User: The target is a LysR family transcriptional regulator from Sinomonas, possibly just one domain of it.

Target sequence: MSAEHWGTVGNMVHLSGIRAFVAVAKYGSTIDAAAELGFTQSAISRQVADFERYVGTNLFGRRQGGMRLNAAGRDVLPAAVEILRLADSIAARPAAQGLPAGLPKAQNLRQ

Starting nanobody, numbered sequentially along the chain: QVQLVESGGGLVQAGGSLRLSCTASGRTSSIFEMAWFRQAPGKEREFLATVTFLFDTAYYMDSVKGRFTISRDKGKNTVYLQMDSLKPEDTAVYYCTAALSGSSDDDYWGQGTQVTVSS

Backbone model:
């Protein structure tokens, strides 16, 4: 395998992008998602843009006062949520506790 | 295909409350979110609130936040708009919409229900 094969690795997905996407979908804006996750709005916007680049299309349209998933975003969201649930299960294996509800904790946004 | 029917509109005095209902029928298993809009005479349609079925989270425009509450009955394909502290400027036709999972960005729209708030 040559460098041409690894050239497509630049289209990899990062958990931070998936987290940002799900948070914006859940909270309705990059500002509200950033506030909820404890990061800057510009960081959330960049991570959403990175995830959209990975998917190959925009996942949001605009709505007065906020952001709304388009059809592609609605198709992608269930898989994105499941990926985060599984990723969180790796880090959070207490003996008596099930998986955490909701979005992953902010400590994973620095990827 | 999905059909939406709004109900619960009517005449109410300023300061009063009203609860709107919207029931979806047809191919409802693909519904991703439902929302409320309104249109007053001579004005453009205004988005008010939405609820996603996956998260059960609501998003509100600032103009109605704190006065209106969107909710849904998870056992039915029905969403509600509880409207409190109504004002004459809330007078409008209220529309329910649904967005489906799939390839189309077009929303389904109900026929609307009239809400009139008297001073």
């Amino acid at each position: 395998m040559s460098a041409e094969h690894w050239g497509t690795v630049g289209n990899m997905v990062h958990l931070s992008g998936i987290r940002a996407f799900v948070a914006v979908a859940k909270y309705g804006s990059t500002i509200d998602a950033a506030a909820e996750l404890g990061f800057t709005q510009s960081a959330i916007s960049r991570q959403v843009a990175d995830f959209e680049r990975y998917v190959g299309t925009n996942l949001f349209g605009r709505r007065q006062g906020g952001m709304r998933l388009n059809a592609a975003g609605r198709d992608v969201l269930p898989a994105a949520v499941e990926i985060l649930r599984l990723a969180d299960s790796i880090a959070a294996r207490p003996a008596a506790q099930g998986l955490p509800a909701g979005l992953p904790k902010a400590q994973n946004l620095r990827q | 295909q999905v059909q939406l029917v709004e109900s619960g509109g009517g005449l109410v005095q300023a300061g009063g409350s009203l609860r709107l209902s919207c029931t979806a029928s047809g191919r409802t298993s693909s519904i991703f979110e439902m929302a409320w809009f309104r249109q007053a005479p001579g004005k453009e349609r205004e988005f008010l609130a939405t609820v996603t079925f996956l998260f059960d989270t609501a998003y509100y425009m600032d103009s109605v936040k704190g006065r209106f509450t969107i909710s849904r009955d998870k056992g039915k394909n029905t969403v509600y708009l509880q409207m409190d502290s109504l004002k004459p400027e809330d007078t409008a036709v209220y529309y329910c919409t649904a967005a489906l999972s799939g390839s189309s960005d077009d929303d389904y729209w109900g026929q609307g229900t009239q809400v009139t708030v008297s001073s």

Reply: None of these binders has been made or tested; all structures and binding effects are predictions.

User: Does the p.Asp105Glu variant enhance binding to the target?

Reply: No, predicted binding is essentially unaltered. Asp105, in the binder's CDR3, hydrogen-bonds to the backbone of target Ala71. The longer glutamate gives that up and only grazes target Arg74, while binder Asp107 gains a salt bridge to target Arg63. These shifts may cancel out. The starting nanobody remains the template.

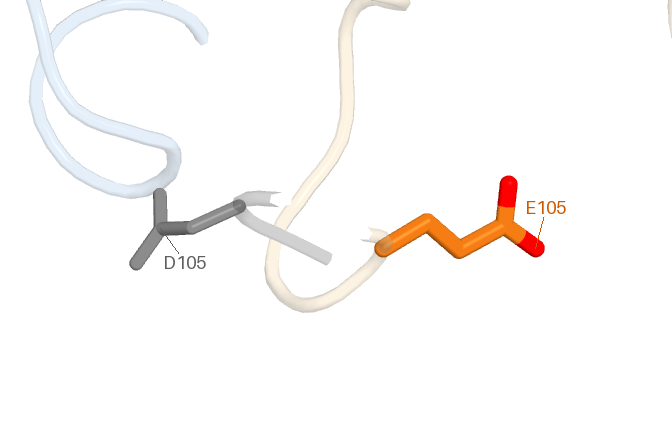
Close-up of p.Asp105Glu, old side chain gray and new orange, with no target residue (otherwise blue) near enough to draw. These views use one predicted model apiece and draw its polar contacts as dashes; some don't hold up in repeat predictions, and the text doesn't count them.

User: What happens to binding in the p.Phe32Glu variant?

Reply: It is predicted to fall sharply. Phe32, in CDR1, rests against target Leu69, Arg74 and Leu77, and with glutamate no reliable complex emerges. A charge beside two leucines is probably costly, even with an arginine nearby. Phe32 stays.

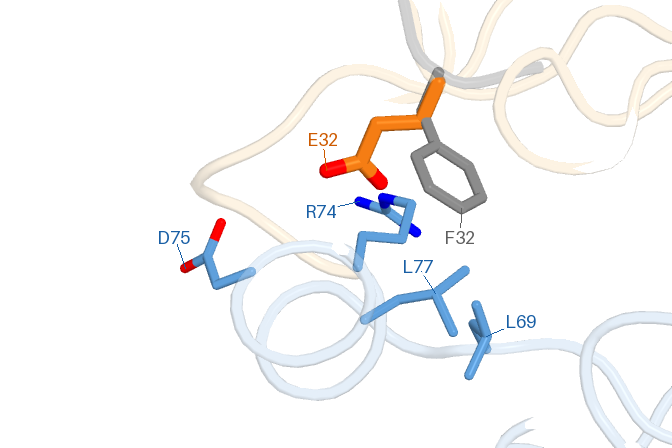
p.Phe32Glu overlaid on the template's pose, with target Leu69, Arg74, Asp75 and Leu77.

User: Is p.Phe55Tyr/p.Thr57Tyr/p.Leu100Arg/p.Gly102Thr worth pursuing for binding?

Reply: No, it is expected to bind far worse. In the template's CDR2, Phe55 lies against target Val22, Ala25, Lys26, Leu77 and Val81, and Thr57 contacts Lys26. In CDR3, Leu100's backbone hydrogen-bonds to target Arg74, while Gly102 skims Ala71 and Asp75. The variant has no trustworthy pose. Burying a hydroxyl at 55 or bringing an arginine near target Arg74 could hurt, but the four effects cannot be separated. None is kept.

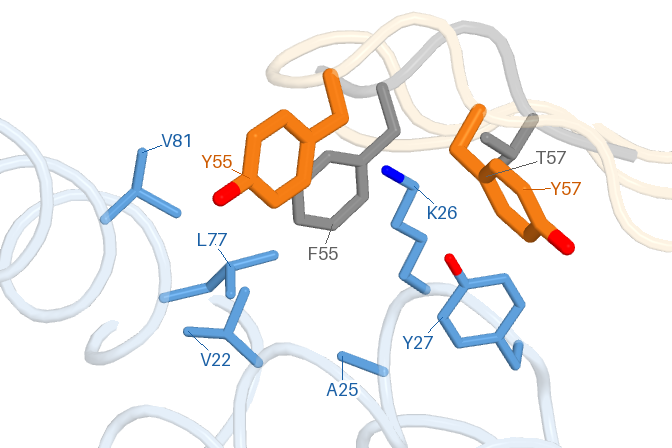
p.Phe55Tyr and p.Thr57Tyr, with target Val22, Ala25, Lys26, Tyr27, Leu77 and Val81.

User: Rate p.Leu100Asp as a modification to the nanobody's binding.

Reply: Harmful, by prediction, and the resulting pose is uncertain. Leu100 bonds to target Arg74 through its backbone, which aspartate also has, so the contacts do not explain the decline. Perhaps the leucine supports the shape of CDR3. It stays.

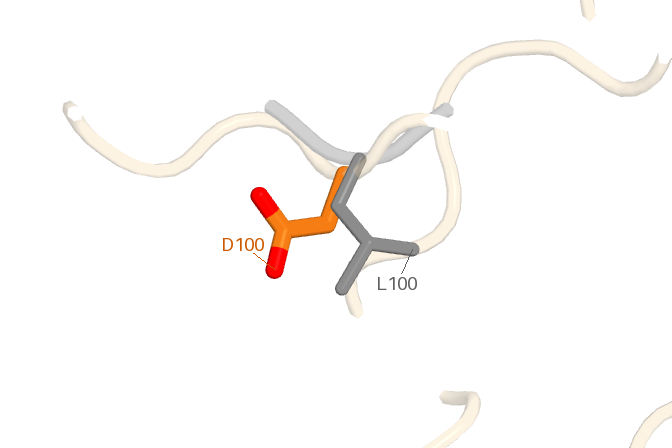
p.Leu100Asp, with no target residue near enough to draw.

User: Would the binder bind better or worse after p.Thr57Phe?

Reply: Better, according to the predictions. Thr57 leans on target Lys26 and hydrogen-bonds to its backbone. Phenylalanine cannot make that bond, but it lies against both Lys26 and Tyr27, and binder Tyr59 now reaches Tyr27 too. The broader packing apparently outweighs the lost bond. This design becomes the template.

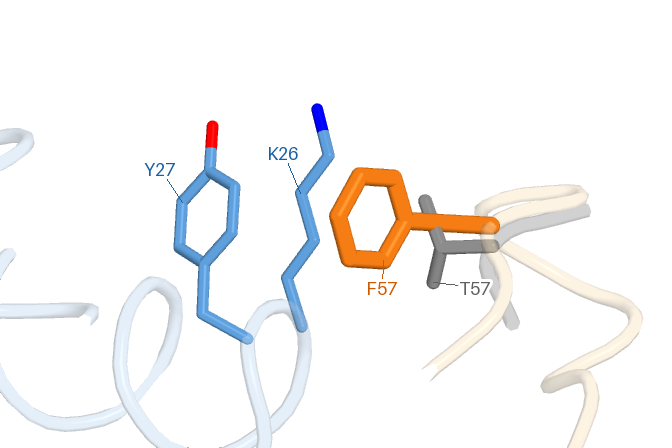
p.Thr57Phe, with target Lys26 and Tyr27.

User: How does p.Leu54Ile alter the way the binder recognises the target?

Reply: Modelled recognition improves. Leu54, in CDR2, touches target Leu77 and Pro78; isoleucine keeps both and adds Val81. Branching closer to the backbone seems to suit this hydrophobic helix face. Elsewhere, binder Glu33 loses its salt bridge to target Arg63, Tyr59 loses its hydrogen bond to target Gly65, and framework Phe47 shifts from target Arg63 to Gly65 and Arg68. Ile54 joins Phe57 in the template.

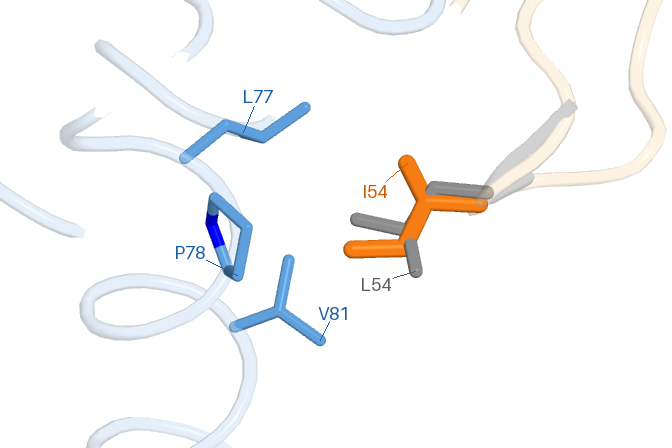
p.Leu54Ile, with target Leu77, Pro78 and Val81.

User: Does the p.Ala99Gly variant enhance binding?

Reply: No, it reduces predicted binding. The methyl group of Ala99, in CDR3, sits against target Arg74, which glycine hardly reaches. Binder Asp107 gains a salt bridge to that arginine, but this seemingly fails to make up for lost packing and a potentially floppier loop. Ala99 stays.

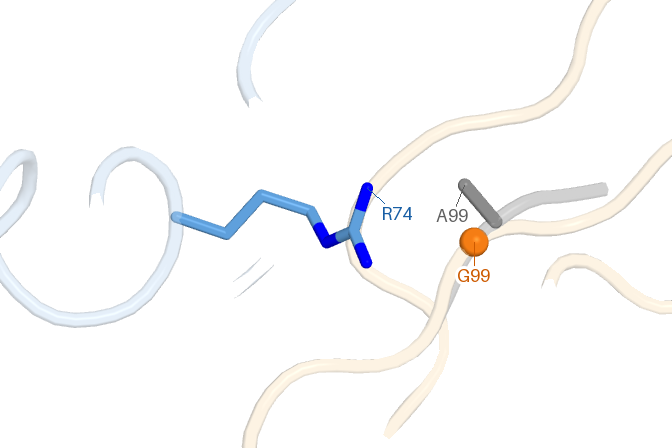
p.Ala99Gly, with target Arg74.

User: What happens to binding in the p.Glu33Ala variant?

Reply: The predictions show a steep drop. Glu33, in CDR1, forms a salt bridge with target Arg68. Alanine has neither the reach nor the charge for it, and no dependable pose is found, suggesting that this pair helps anchor the binder. The template keeps Glu33.

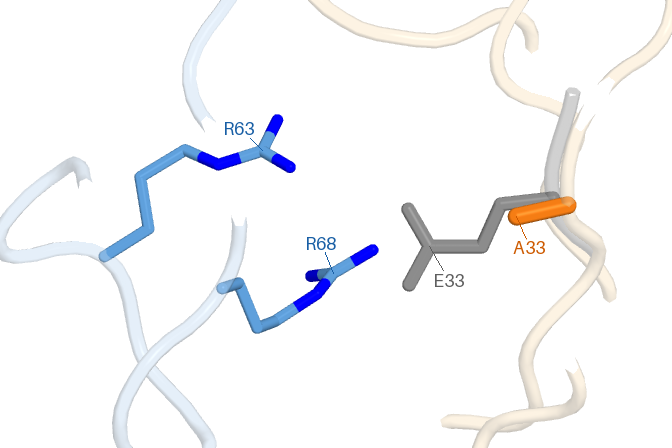
p.Glu33Ala overlaid on the template's pose, with target Arg63 and Arg68.

User: Is p.Phe32Lys/p.Ala99Trp/p.Asp105Leu/p.Asp107Glu worth pursuing for binding?

Reply: No, its computed binding is much worse, with no credible placement on the target. In the template, Phe32 covers target Leu69, Arg74 and Leu77, Ala99 meets Arg74, Asp105 bonds to the Ala71 backbone, and Asp107 pairs with Arg68. Lysine might repel target Arg74, tryptophan might crowd it, and leucine has no side-chain hydrogen bond to offer, but no single culprit can be named. The template is unchanged.

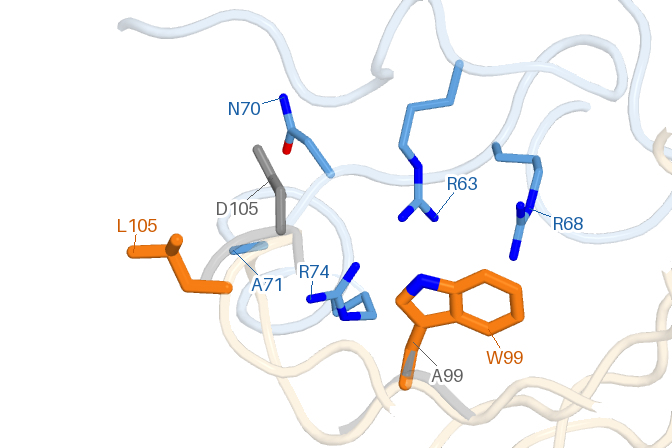
p.Asp105Leu and p.Ala99Trp overlaid on the template's pose, with target Arg63, Arg68, Asn70, Ala71 and Arg74.

User: Rate p.Phe55Val as a modification to binding.

Reply: Harmful, the predictions indicate. Phe55 spans target Val22, Ala25, Lys26, Leu77 and Val81, whereas valine touches only Val81. Binder Phe57 picks up target Val22 but leaves Tyr27, and Ile54 loses target Leu77. Valine is probably too short to fill this site, so Phe55 stays.

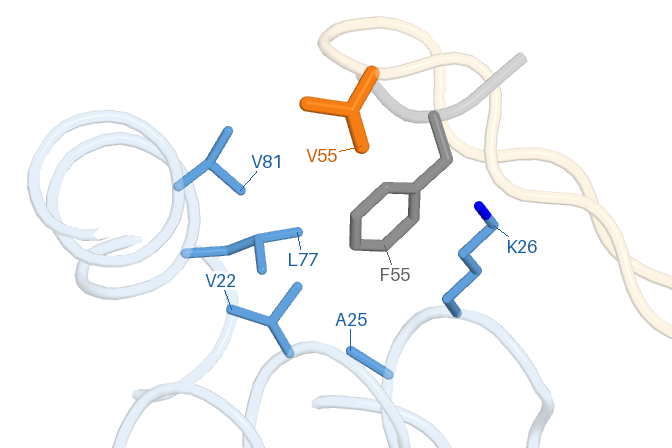
p.Phe55Val, with target Val22, Ala25, Lys26, Leu77 and Val81.

User: Would the binder bind better or worse after p.Phe55Trp?

Reply: Worse, as modelled. Tryptophan retains phenylalanine's contacts with target Val22, Ala25, Lys26 and Leu77 but misses Val81, and neighbouring binder Ile54 comes off target Pro78. The larger ring may sit awkwardly, which together with the valine result suggests a limited size range. The template keeps Phe55.

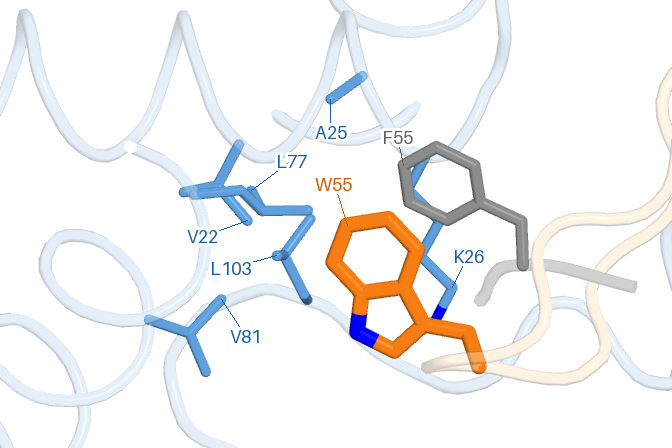
p.Phe55Trp, with target Val22, Ala25, Lys26, Leu77, Val81 and Leu103.

User: How does p.Glu33Arg alter recognition of the target?

Reply: Predicted recognition worsens greatly, and no convincing complex forms. The substitution replaces the salt-bridge partner of target Arg68 with a like charge. Repulsion may contribute, but since alanine also fares badly, losing the acid could be enough. Glu33 stays.

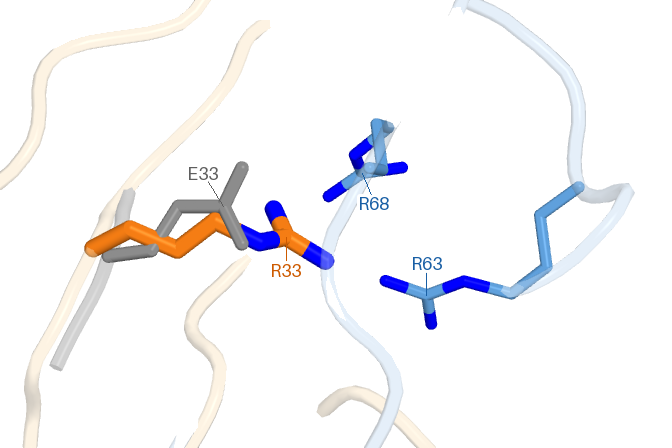
p.Glu33Arg overlaid on the template's pose, with target Arg63 and Arg68.

User: Does the p.Phe32Pro variant enhance binding?

Reply: No, it is expected to reduce binding severely, and the pose cannot be trusted. Proline is unlikely to reproduce Phe32's contacts with target Leu69, Arg74 and Leu77. It also restricts the backbone and lacks an amide hydrogen, so it may distort CDR1. It is not adopted.

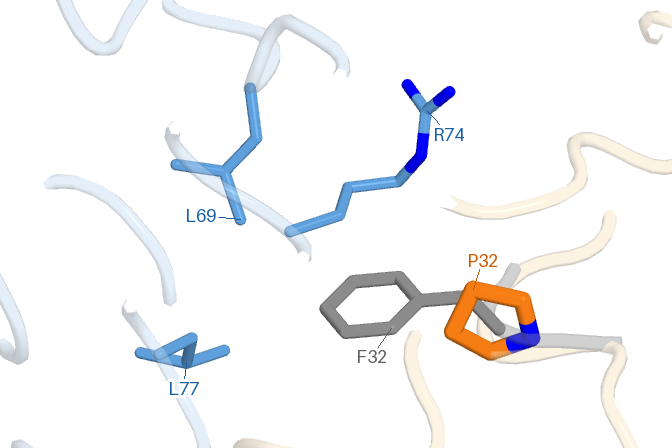
p.Phe32Pro overlaid on the template's pose, with target Leu69, Arg74 and Leu77.

User: What happens to binding in the p.Thr52Ile variant?

Reply: It goes up in the predictions. Thr52, in CDR2, just brushes target Leu77; isoleucine lightly touches Ala25, Leu69 and Leu77. Exchanging a hydroxyl for hydrocarbon plausibly suits these nonpolar neighbours, though such faint contacts explain the gain only partly. Binder Asp107 also loses its salt bridge to target Arg68. Ile52 enters the template alongside Ile54 and Phe57.

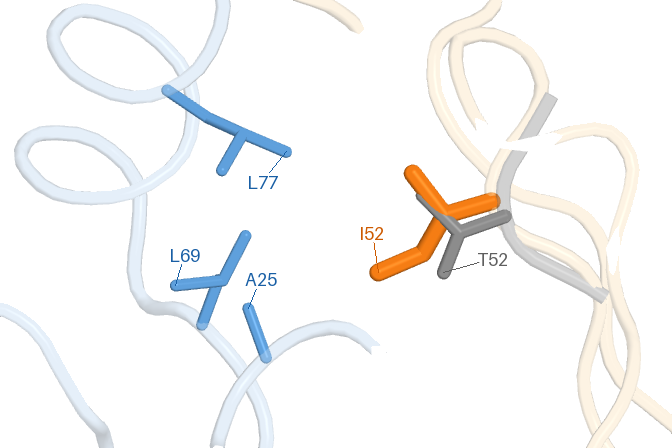
p.Thr52Ile, with target Ala25, Leu69 and Leu77.

User: Is p.Phe32Tyr/p.Tyr59Val/p.Leu100Pro/p.Asp107Val worth pursuing for binding?

Reply: No, it is predicted to bind far worse and has no reliable pose. In this template, Phe32 contacts target Leu69, Arg74, Leu77 and Pro78, and Tyr59 lies on Tyr27 and Gly28 while bonding to the Gly65 backbone. Leu100's backbone bonds to target Arg74, and Asp107 pairs with Arg63. The valines remove a ring and a charge, proline could bend CDR3, and tyrosine adds a hydroxyl near leucines. Any of these might be responsible, and none is carried forward.

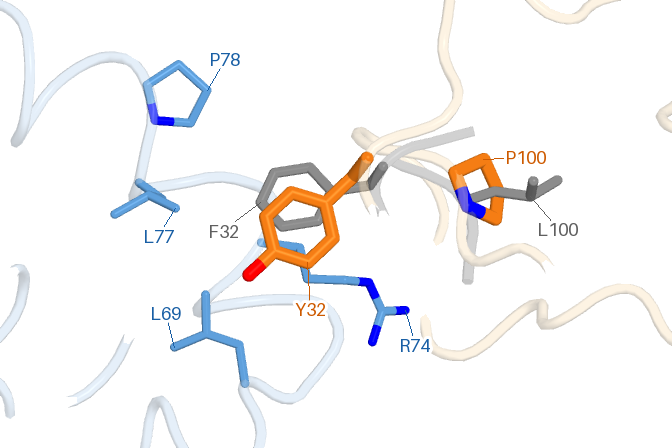
p.Phe32Tyr and p.Leu100Pro, with target Leu69, Arg74, Leu77 and Pro78.

User: Rate p.Phe32Val/p.Phe55Leu/p.Phe57Ser/p.Ser101Thr as a modification to binding.

Reply: Beneficial, by prediction. Of Phe32's target contacts, Val32 keeps only Arg74. Leu55 holds target Ala25, Lys26 and Leu77 but drops Val22, and Ser57 keeps Lys26 but not Tyr27. In CDR3, Ser101 grazes target Asp75, and threonine brushes Arg74 as well. Framework Phe37 newly meets target Arg68.

With three aromatic rings gone, the thinner contacts do not readily explain the gain. Smaller side chains may let the binder settle differently, but no one substitution can take the credit. All four are kept.

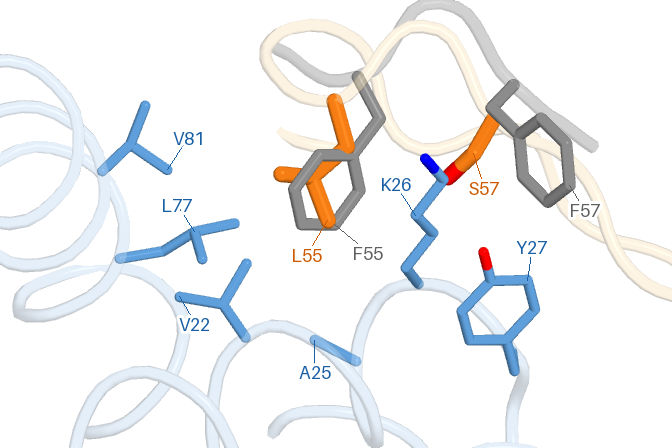
p.Phe55Leu and p.Phe57Ser, with target Val22, Ala25, Lys26, Tyr27, Leu77 and Val81.

User: Which design is best overall?

Reply: That one, which is p.Phe32Val/p.Thr52Ile/p.Leu54Ile/p.Phe55Leu/p.Thr57Ser/p.Ser101Thr relative to the start. It is predicted to bind far better than the starting nanobody, with a confidently modelled interface.

Its sequence: QVQLVESGGGLVQAGGSLRLSCTASGRTSSIVEMAWFRQAPGKEREFLATVIFILDSAYYMDSVKGRFTISRDKGKNTVYLQMDSLKPEDTAVYYCTAALTGSSDDDYWGQGTQVTVSS

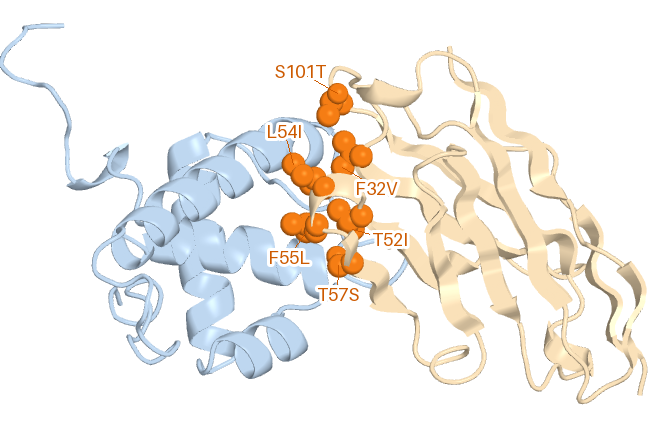
The whole final complex, target pale blue and binder pale orange, with side chains that differ from the start as orange spheres.

User: What does this target want from a binder?

Reply: The predictions favor hydrophobic CDR2 side chains against the target's helical patch of Ala25, Lys26, Leu77, Pro78 and Val81. Isoleucine helps individually at binder positions 52 and 54. Position 55 accommodates phenylalanine or, in combination, leucine, while valine and tryptophan do worse. At 57, phenylalanine beats threonine, yet serine appears in the best design, so a ring is not essential there. Binder Tyr59 covers target Tyr27 and Gly28.

They also favor an acid at binder position 33 facing target Arg68, supported in the best design by Asp107 and by packing from Phe37 and Phe47. Around target Arg74, the favored arrangement is phenylalanine or, in combination, valine at binder position 32, alanine at 99 and leucine at 100, with the CDR3 backbone hydrogen-bonding to target Arg74 and Asp75.

The choices to avoid, on these predictions, are removing or reversing the charge at binder position 33, glutamate or proline at 32, glycine at 99 and aspartate at 100.